# Side-chain chemistry at a nanobody interface with a RelE/ParE family toxin

A binder at this site must cover nonpolar side chains while accommodating the charged groups and exposed backbone beside them. The target is a type II toxin-antitoxin system RelE/ParE family toxin from Hyphomicrobiales, and the site spans its N-terminal strand and the helices that follow. All structures and shifts in binding described here come from computation, not experiment.

Target sequence: MNIRFSNAARRGLKAMPAKDQAAMVAKLIRYTDNGEGDVVKLTDQPGYRLRHGNSRAVFELIDGIYVIKVAHRREVYR

Starting nanobody: QVQLVESGGGSVQAGGSLRLSCAASGTLDDNYIVGWFRQAPGKEREGVAALFLRAGAPYYADSVKGRFTVSLDNAKNTVYLQMNSLKPEDTALYYCAAYEIRDTSDELEIGYGYWGQGTQVTVSA

Here is the predicted structure of the unmutated complex.
Amino acid sequence: MNIRFSNAARRGLKAMPAKDQAAMVAKLIRYTDNGEGDVVKLTDQPGYRLRHGNSRAVFELIDGIYVIKVAHRREVYR
Amino acid sequence: QVQLVESGGGSVQAGGSLRLSCAASGTLDDNYIVGWFRQAPGKEREGVAALFLRAGAPYYADSVKGRFTVSLDNAKNTVYLQMNSLKPEDTALYYCAAYEIRDTSDELEIGYGYWGQGTQVTVSA
């Protein structure tokens, strides 16, 4: 039930205002607890996307949550 | 390790207010996030609010935004959830949980939660 962040995800998270950082982390914690959240499974790549406002967290479920990327919705496309 | 005890639950009519307390036995330094969760009978547990202790940055679920306020009293090592304008759908067993942030120059991890046993809130119409 740990939440770990890649270097890119850590940088993306830290670039947000503090309140949005808190919200994103809180939403990730909530999702690990009960699957609650604005989360969709990605169709053209592995993983999931959680939304907070105009920001997105892309993550995989590997021994908990591994967050690959945190970015603005326009920058989250691969 | 942190042990948490919730208190302040009770019965109240719709429109009323209650303040829940989450008292910690260990120090809740600024490397912790304290979350409030609730579970109504027959439903899954849901996240309600959280407080990043480092920045004092709160988070609220949409269903409680504007009605609930989370805060910290450092002197009492206690996190509060002020619940105003209560509705029958707020009826639930409320839990607090504490999560340690491990944040280094090249690593960020949120650890396992330490949970209290819960306090009951009942809101009658």

Numbering runs sequentially along each chain, without an antibody numbering scheme. Residues belong to the nanobody unless marked as the target's. Each step modifies the incumbent, the best design so far, and is judged against it.

## CDR3 and CDR2 against the strand and helices

Step 1 pairs Thr104Leu with Ile110Ser in CDR3, and the modelled interface deteriorates sharply. In the incumbent, Thr104 has a backbone hydrogen bond with target Arg10, while Ile110 pairs its backbone with target Ile3 and packs against target Ile3, Val25 and Ile29. The variant has no reliable pose, perhaps because serine cannot cover that nonpolar patch.

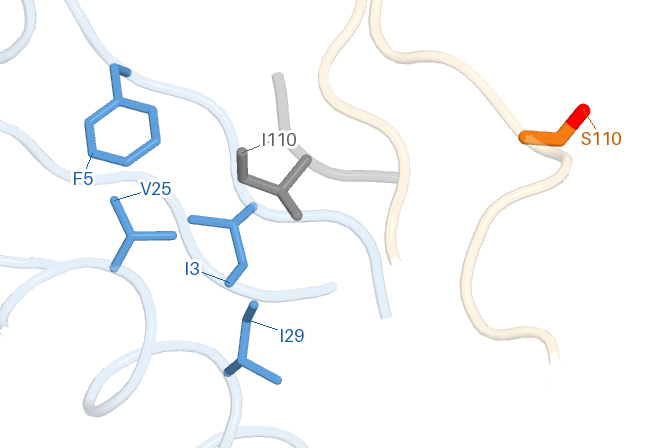
Ile110Ser overlaid on the incumbent's pose, with the old side chain gray, the new one orange, and target Ile3, Phe5, Val25 and Ile29 blue. Each close-up shows one of several predicted models, with close polar atoms joined by dashes; the discussion ignores those that don't recur across predictions.

With Phe52Ile and Ile110Asp, step 2 also brings a large deterioration. Phe52 in CDR2 originally rests on target Ala22 and Val25. The variant cannot be placed with confidence; burying a carboxylate at 110 is probably costly, though the lost ring may contribute.

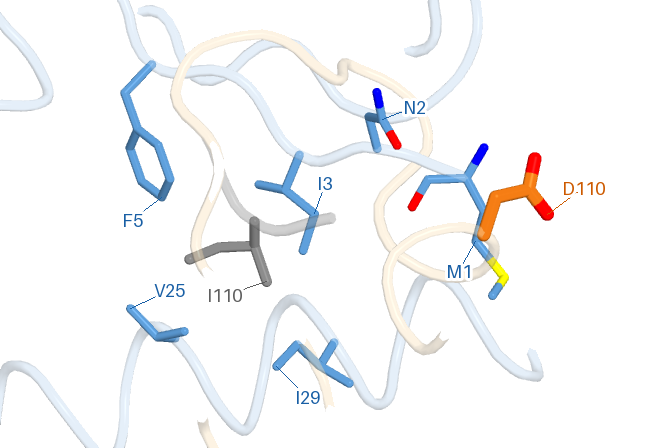
Ile110Asp overlaid on the incumbent's pose, near target Ile3, Phe5, Val25 and Ile29.

Step 3 introduces Ser105His and Asp106Thr in CDR3, and the modelled interface improves. Ser105 only grazes target Arg10, whereas His105 has a backbone hydrogen bond with it. Position 106 stays peripheral, brushing target Asn7 and now Arg10. The new bond may explain the gain, but neither substitution is isolated. Both are carried forward.

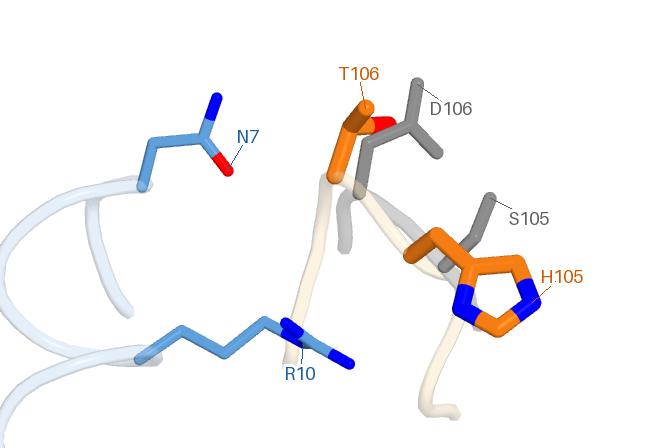
Ser105His and Asp106Thr beside target Asn7 and Arg10.

Arg54Glu in CDR2 and Leu108Glu in CDR3 follow in step 4, where the modelled interface deteriorates greatly. Arg54 originally lies near the like-charged target Lys14, and Leu108 pairs its backbone with target Phe5 while packing against target Phe5 and Arg10. No dependable pose emerges, suggesting that a charge in leucine's place outweighs any relief of repulsion.

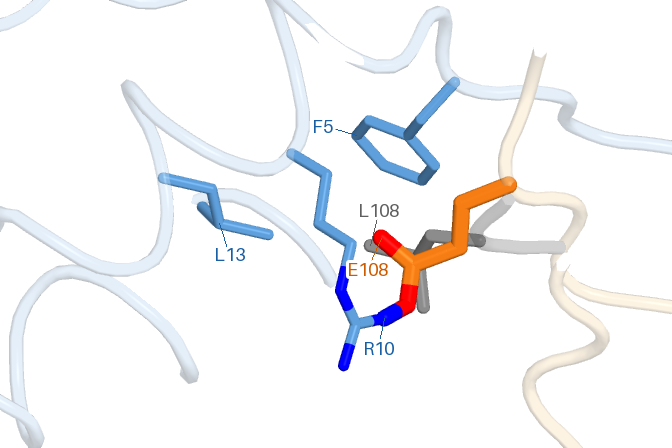
Leu108Glu with target Phe5, Arg10 and Leu13.

Step 5 combines Phe52Tyr and Leu108Trp, and the modelled interface deteriorates. Both larger residues keep the old contacts, with Tyr52 also reaching target Gln21 and Trp108 target Leu13. However, Asp103 loses its salt bridge to target Lys14, Thr104 its bond with target Arg10, and Phe37 its packing against target Asp33. The added bulk may displace neighbouring contacts.

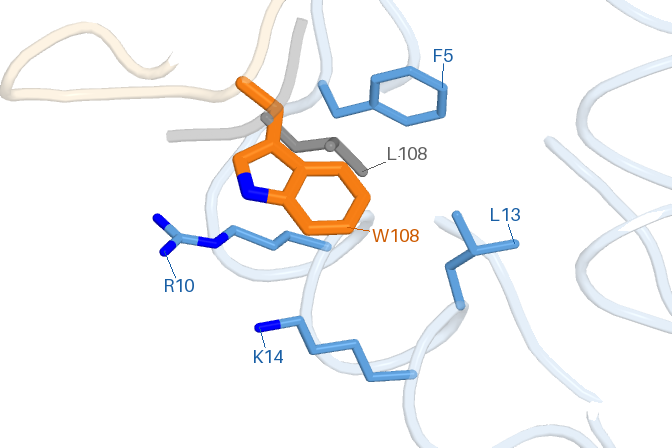
Leu108Trp among target Phe5, Arg10, Leu13 and Lys14.

## The basic helix and adjoining nonpolar surface

Asp103Leu and Glu107Asp, the CDR3 substitutions of step 6, cause a steep deterioration. Asp103 forms salt bridges with target Arg10 and Lys14 in the incumbent, whereas Glu107 hardly meets target Arg10. The variant's placement is uncertain, and the lost charge pairing seems the likelier cause.

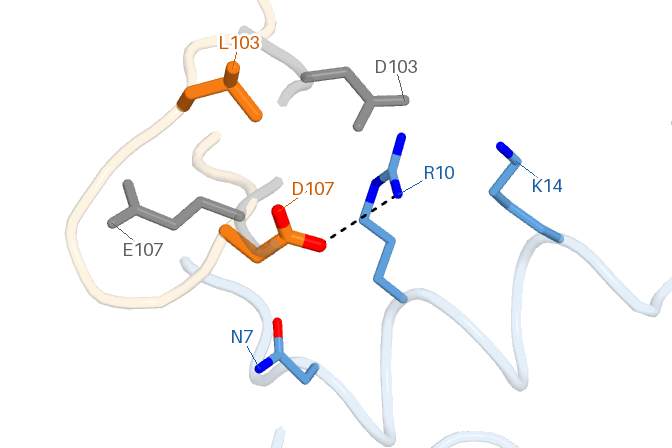
Asp103Leu and Glu107Asp near target Asn7, Arg10 and Lys14.

In step 7, Leu108Lys accompanies Tyr112Ile, and the modelled interface deteriorates severely. Lysine brings a positive charge to a position beside target Arg10, while isoleucine replaces a CDR3 ring lying against target Met1. Repulsion is plausible, but there is no trustworthy pose to confirm it.

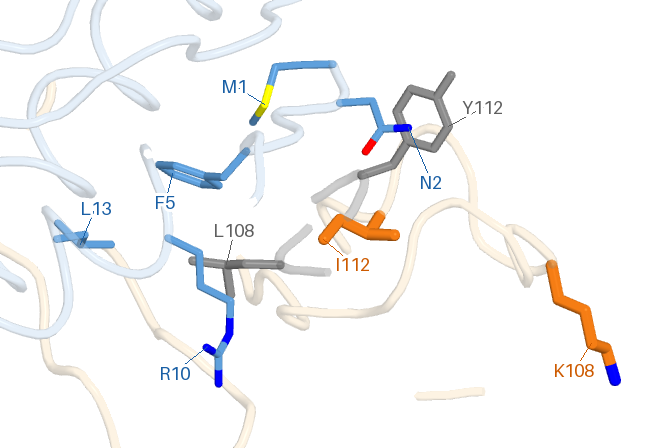
Leu108Lys and Tyr112Ile overlaid on the incumbent's pose, with target Met1, Asn2, Phe5, Arg10 and Leu13.

Step 8 makes Leu108Phe and Ile110Thr, with another large deterioration. Both original residues pair with the target strand, and the variant finds no convincing arrangement. The rigid ring may fit poorly near target Phe5, or the smaller, polar threonine may leave the nonpolar patch underfilled.

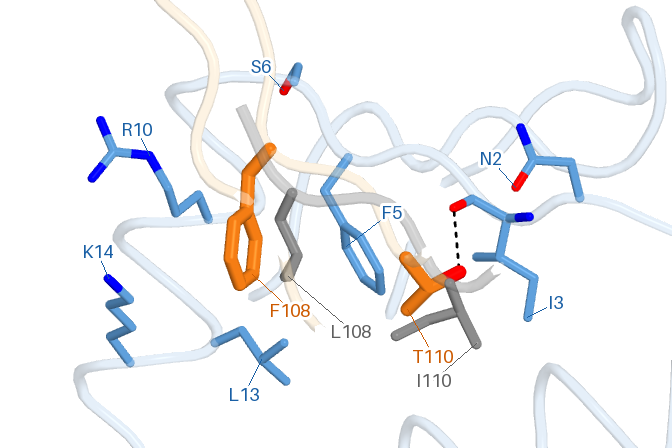
Leu108Phe and Ile110Thr with target Ile3, Phe5, Arg10 and Leu13.

Under Tyr99Ile and Thr106Asp in step 9, the modelled interface deteriorates sharply. Tyr99 in CDR3 covers target Ile29 in the incumbent; the variant's contacts are unresolved. Because the starting design accommodates Asp106, suspicion falls on the shorter side chain at 99, although the reversion may add to the loss.

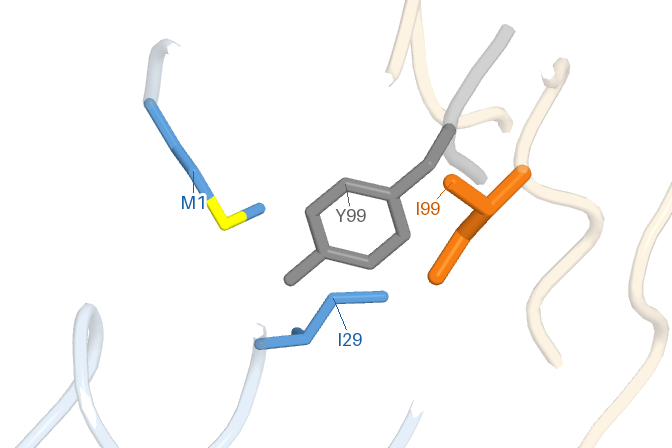
Tyr99Ile beside target Met1 and Ile29.

Step 10 applies Phe52Glu and Leu108Val, and the deterioration is again large. No credible pose remains. Glutamate seems ill suited to target Ala22 and Val25, and valine may fall short of leucine's packing against target Phe5 and Arg10.

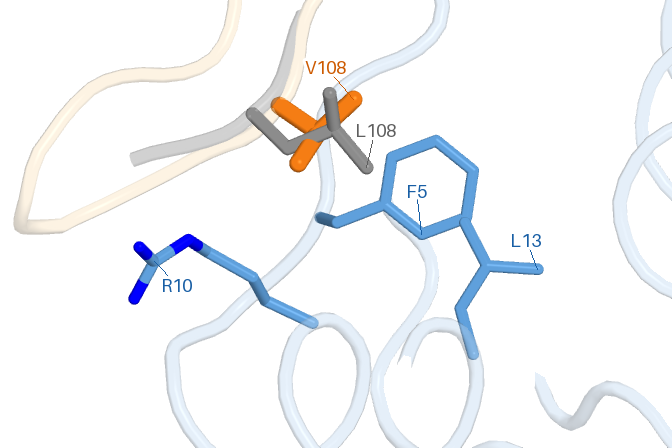
Leu108Val with target Phe5, Arg10 and Leu13.

## The helical face and the strand edge

Tyr59His in CDR2 and Tyr112Ile make up step 11, and the modelled interface improves. His59 retains packing against target Ala23 and Ala26 but gives up target Lys27. Ile112 still meets target Met1 and adds a backbone hydrogen bond with target Asn2, which may secure the strand's end. Both enter the incumbent, with their separate contributions unknown. Tolerance of Ile112 here points to Lys108 as the problem in step 7.

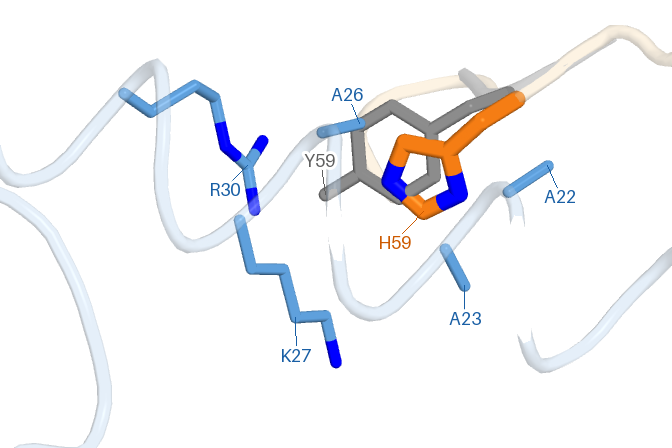
Tyr59His facing target Ala22, Ala23, Ala26, Lys27 and Arg30.

Step 12 couples Ile33Trp in CDR1 with Asp103Tyr; the modelled interface deteriorates greatly. Ile33 originally touches target Ile29, where an indole may be too bulky, and tyrosine cannot reproduce the salt bridges of Asp103. Without a reliable pose, either explanation remains possible.

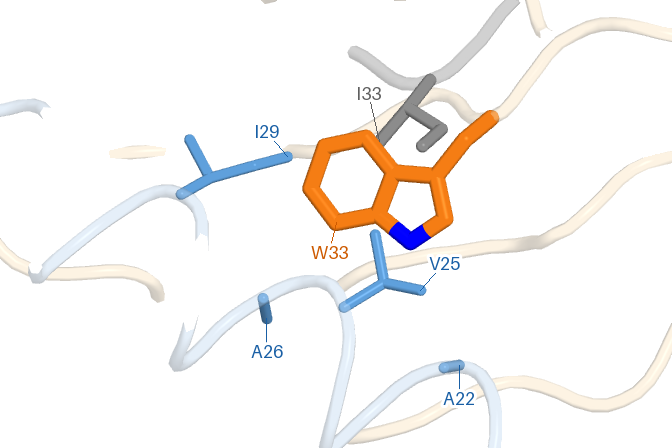
Ile33Trp near target Ala22, Val25, Ala26 and Ile29.

Leu108Thr and Ile110Val produce a severe deterioration in step 13. Backbone pairing survives, but Thr108 trades packing against target Arg10 for a hydrogen bond, and Val110 no longer packs against target Ile3 or Val25. Elsewhere, Phe52 loses target Val25, Asp103 its bridge to target Lys14, and Ile112 its bond with target Asn2. Strand pairing apparently needs support from side-chain packing.

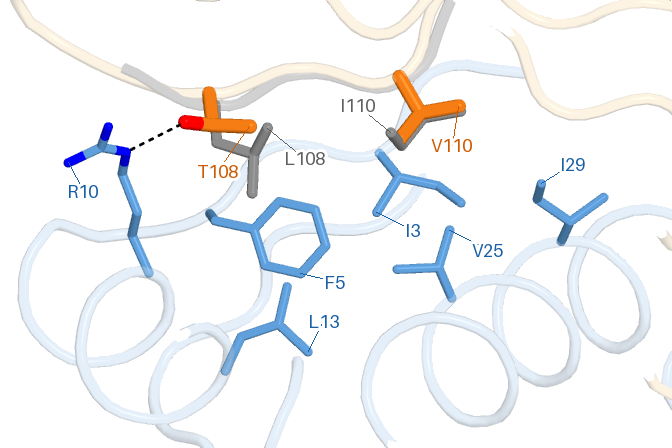
Leu108Thr and Ile110Val with target Ile3, Phe5, Arg10, Val25 and Ile29.

In step 14, with Leu108Gln and Gly111Ile, the modelled interface deteriorates steeply. Gln108 packs against target Arg4 and Phe5 and hydrogen-bonds to target Tyr66, but loses the backbone pairing. Where Gly111 merely skims target Asn2, Ile111 packs and pairs with target Ile3, and Glu109 loses its hydrogen bond to target Asn2. These changes suggest that CDR3 slips along the strand.

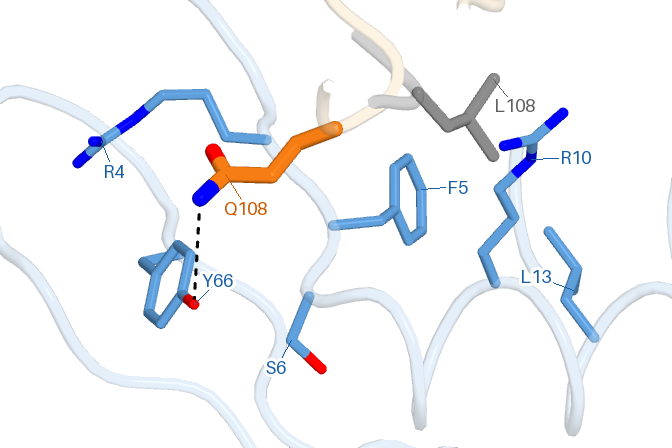
Leu108Gln among target Arg4, Phe5, Arg10 and Tyr66.

Step 15, Ile110Val with Ile112Pro, leaves the modelled interface essentially unchanged. Val110 keeps its backbone pairing and packing against target Ile3 and Ile29, losing target Val25. Pro112, which lacks an amide hydrogen, only brushes target Met1 and Asn2. The contacts do not explain why these losses cost so little, but valine's tolerance implicates Thr108 in step 13. The incumbent stays.

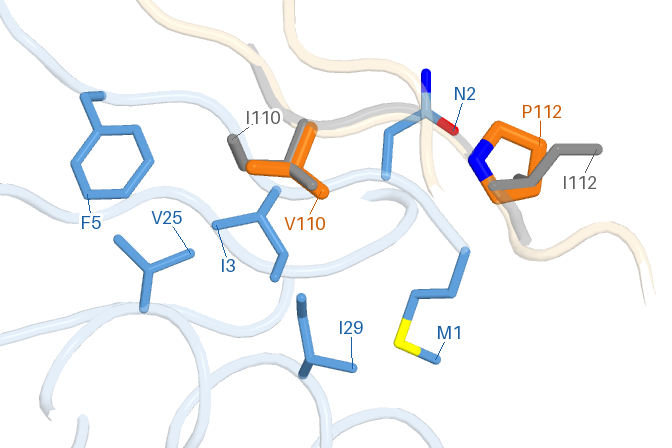
Ile110Val and Ile112Pro with target Met1, Asn2, Ile3, Val25 and Ile29.

## CDR2 and the target's N terminus

Ala57Val and Ile112Gln arrive in step 16, and the modelled interface improves. In CDR2, Val57 turns a glancing contact with target Ala22 into packing. Gln112 keeps the backbone hydrogen bond with target Asn2 while releasing target Met1. Fuller coverage of the helix may help, as may a polar residue near the terminus. Both substitutions are retained.

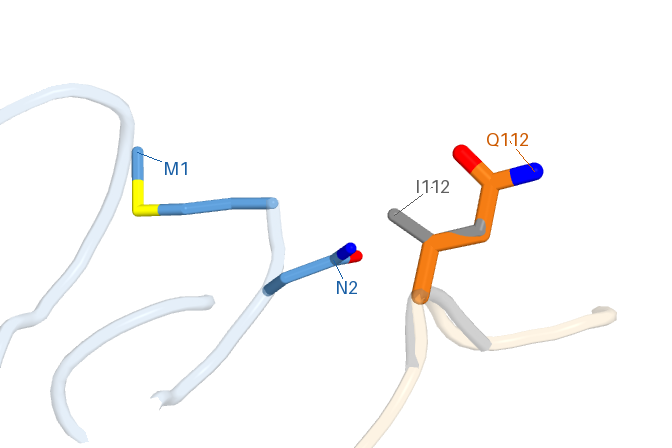
Ile112Gln beside target Met1 and Asn2.

Step 17 introduces Phe52Trp and Tyr99Arg, and the modelled interface deteriorates. Trp52 extends the old packing to target Gln21. Arg99 keeps contact with target Ile29, bonds to the backbone of target Met1 and forms a salt bridge with target Asp33. However, that aspartate loses its salt bridge with Arg45 and its packing with Phe37, so the new arginine may compete with these framework residues. Neither substitution is kept.

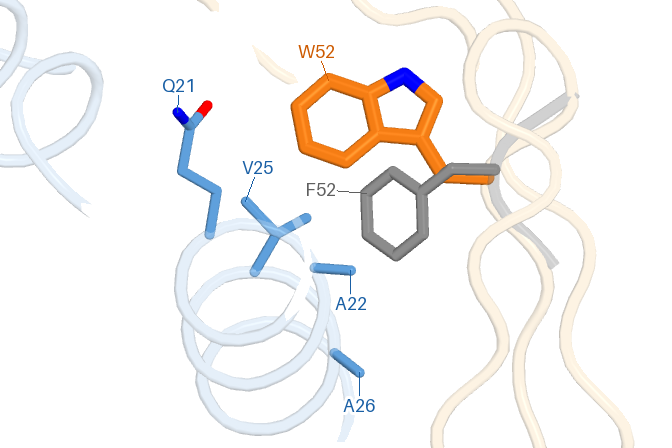
Phe52Trp against target Gln21, Ala22, Val25 and Ala26.

## The whole interface

The best design is the incumbent from step 16, carrying Ala57Val, Tyr59His, Ser105His, Asp106Thr and Tyr112Gln. Its interface is confidently modelled and greatly improved over the start.

Final sequence: QVQLVESGGGSVQAGGSLRLSCAASGTLDDNYIVGWFRQAPGKEREGVAALFLRAGVPHYADSVKGRFTVSLDNAKNTVYLQMNSLKPEDTALYYCAAYEIRDTHTELEIGQGYWGQGTQVTVSA

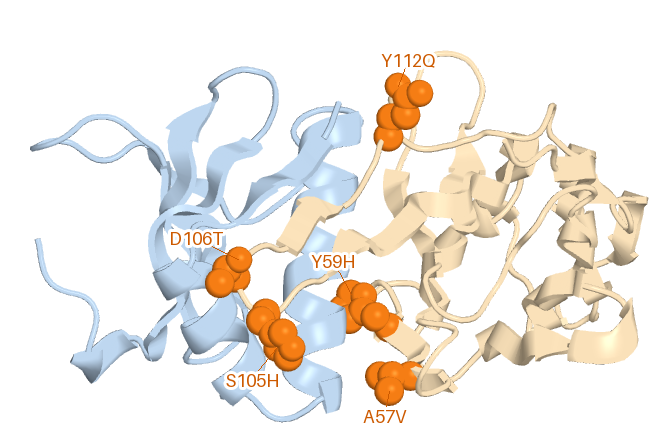
The final complex, with the target pale blue, the nanobody pale orange and side chains that differ from the start as orange spheres.

The predictions favor a CDR3 that pairs with the backbone of target Ile3 and Phe5, supported by leucine at 108 and isoleucine, or possibly valine, at 110. They also favor Asp103 facing target Arg10 and Lys14, with Ile33, Phe52 and Tyr99 covering the nonpolar helical face and framework Phe37, Arg45 and Trp115 around target Asp33.

Predicted gains come from paired substitutions at the periphery: His105 with Thr106, His59 with Ile112, and Val57 with Gln112. Position 112 accepts varied side chains. Although pairing leaves individual effects uncertain, the predictions disfavor charge or polarity at 108 and 110, resizing Leu108, removing the acid at 103, and adding contacts at the expense of existing salt bridges.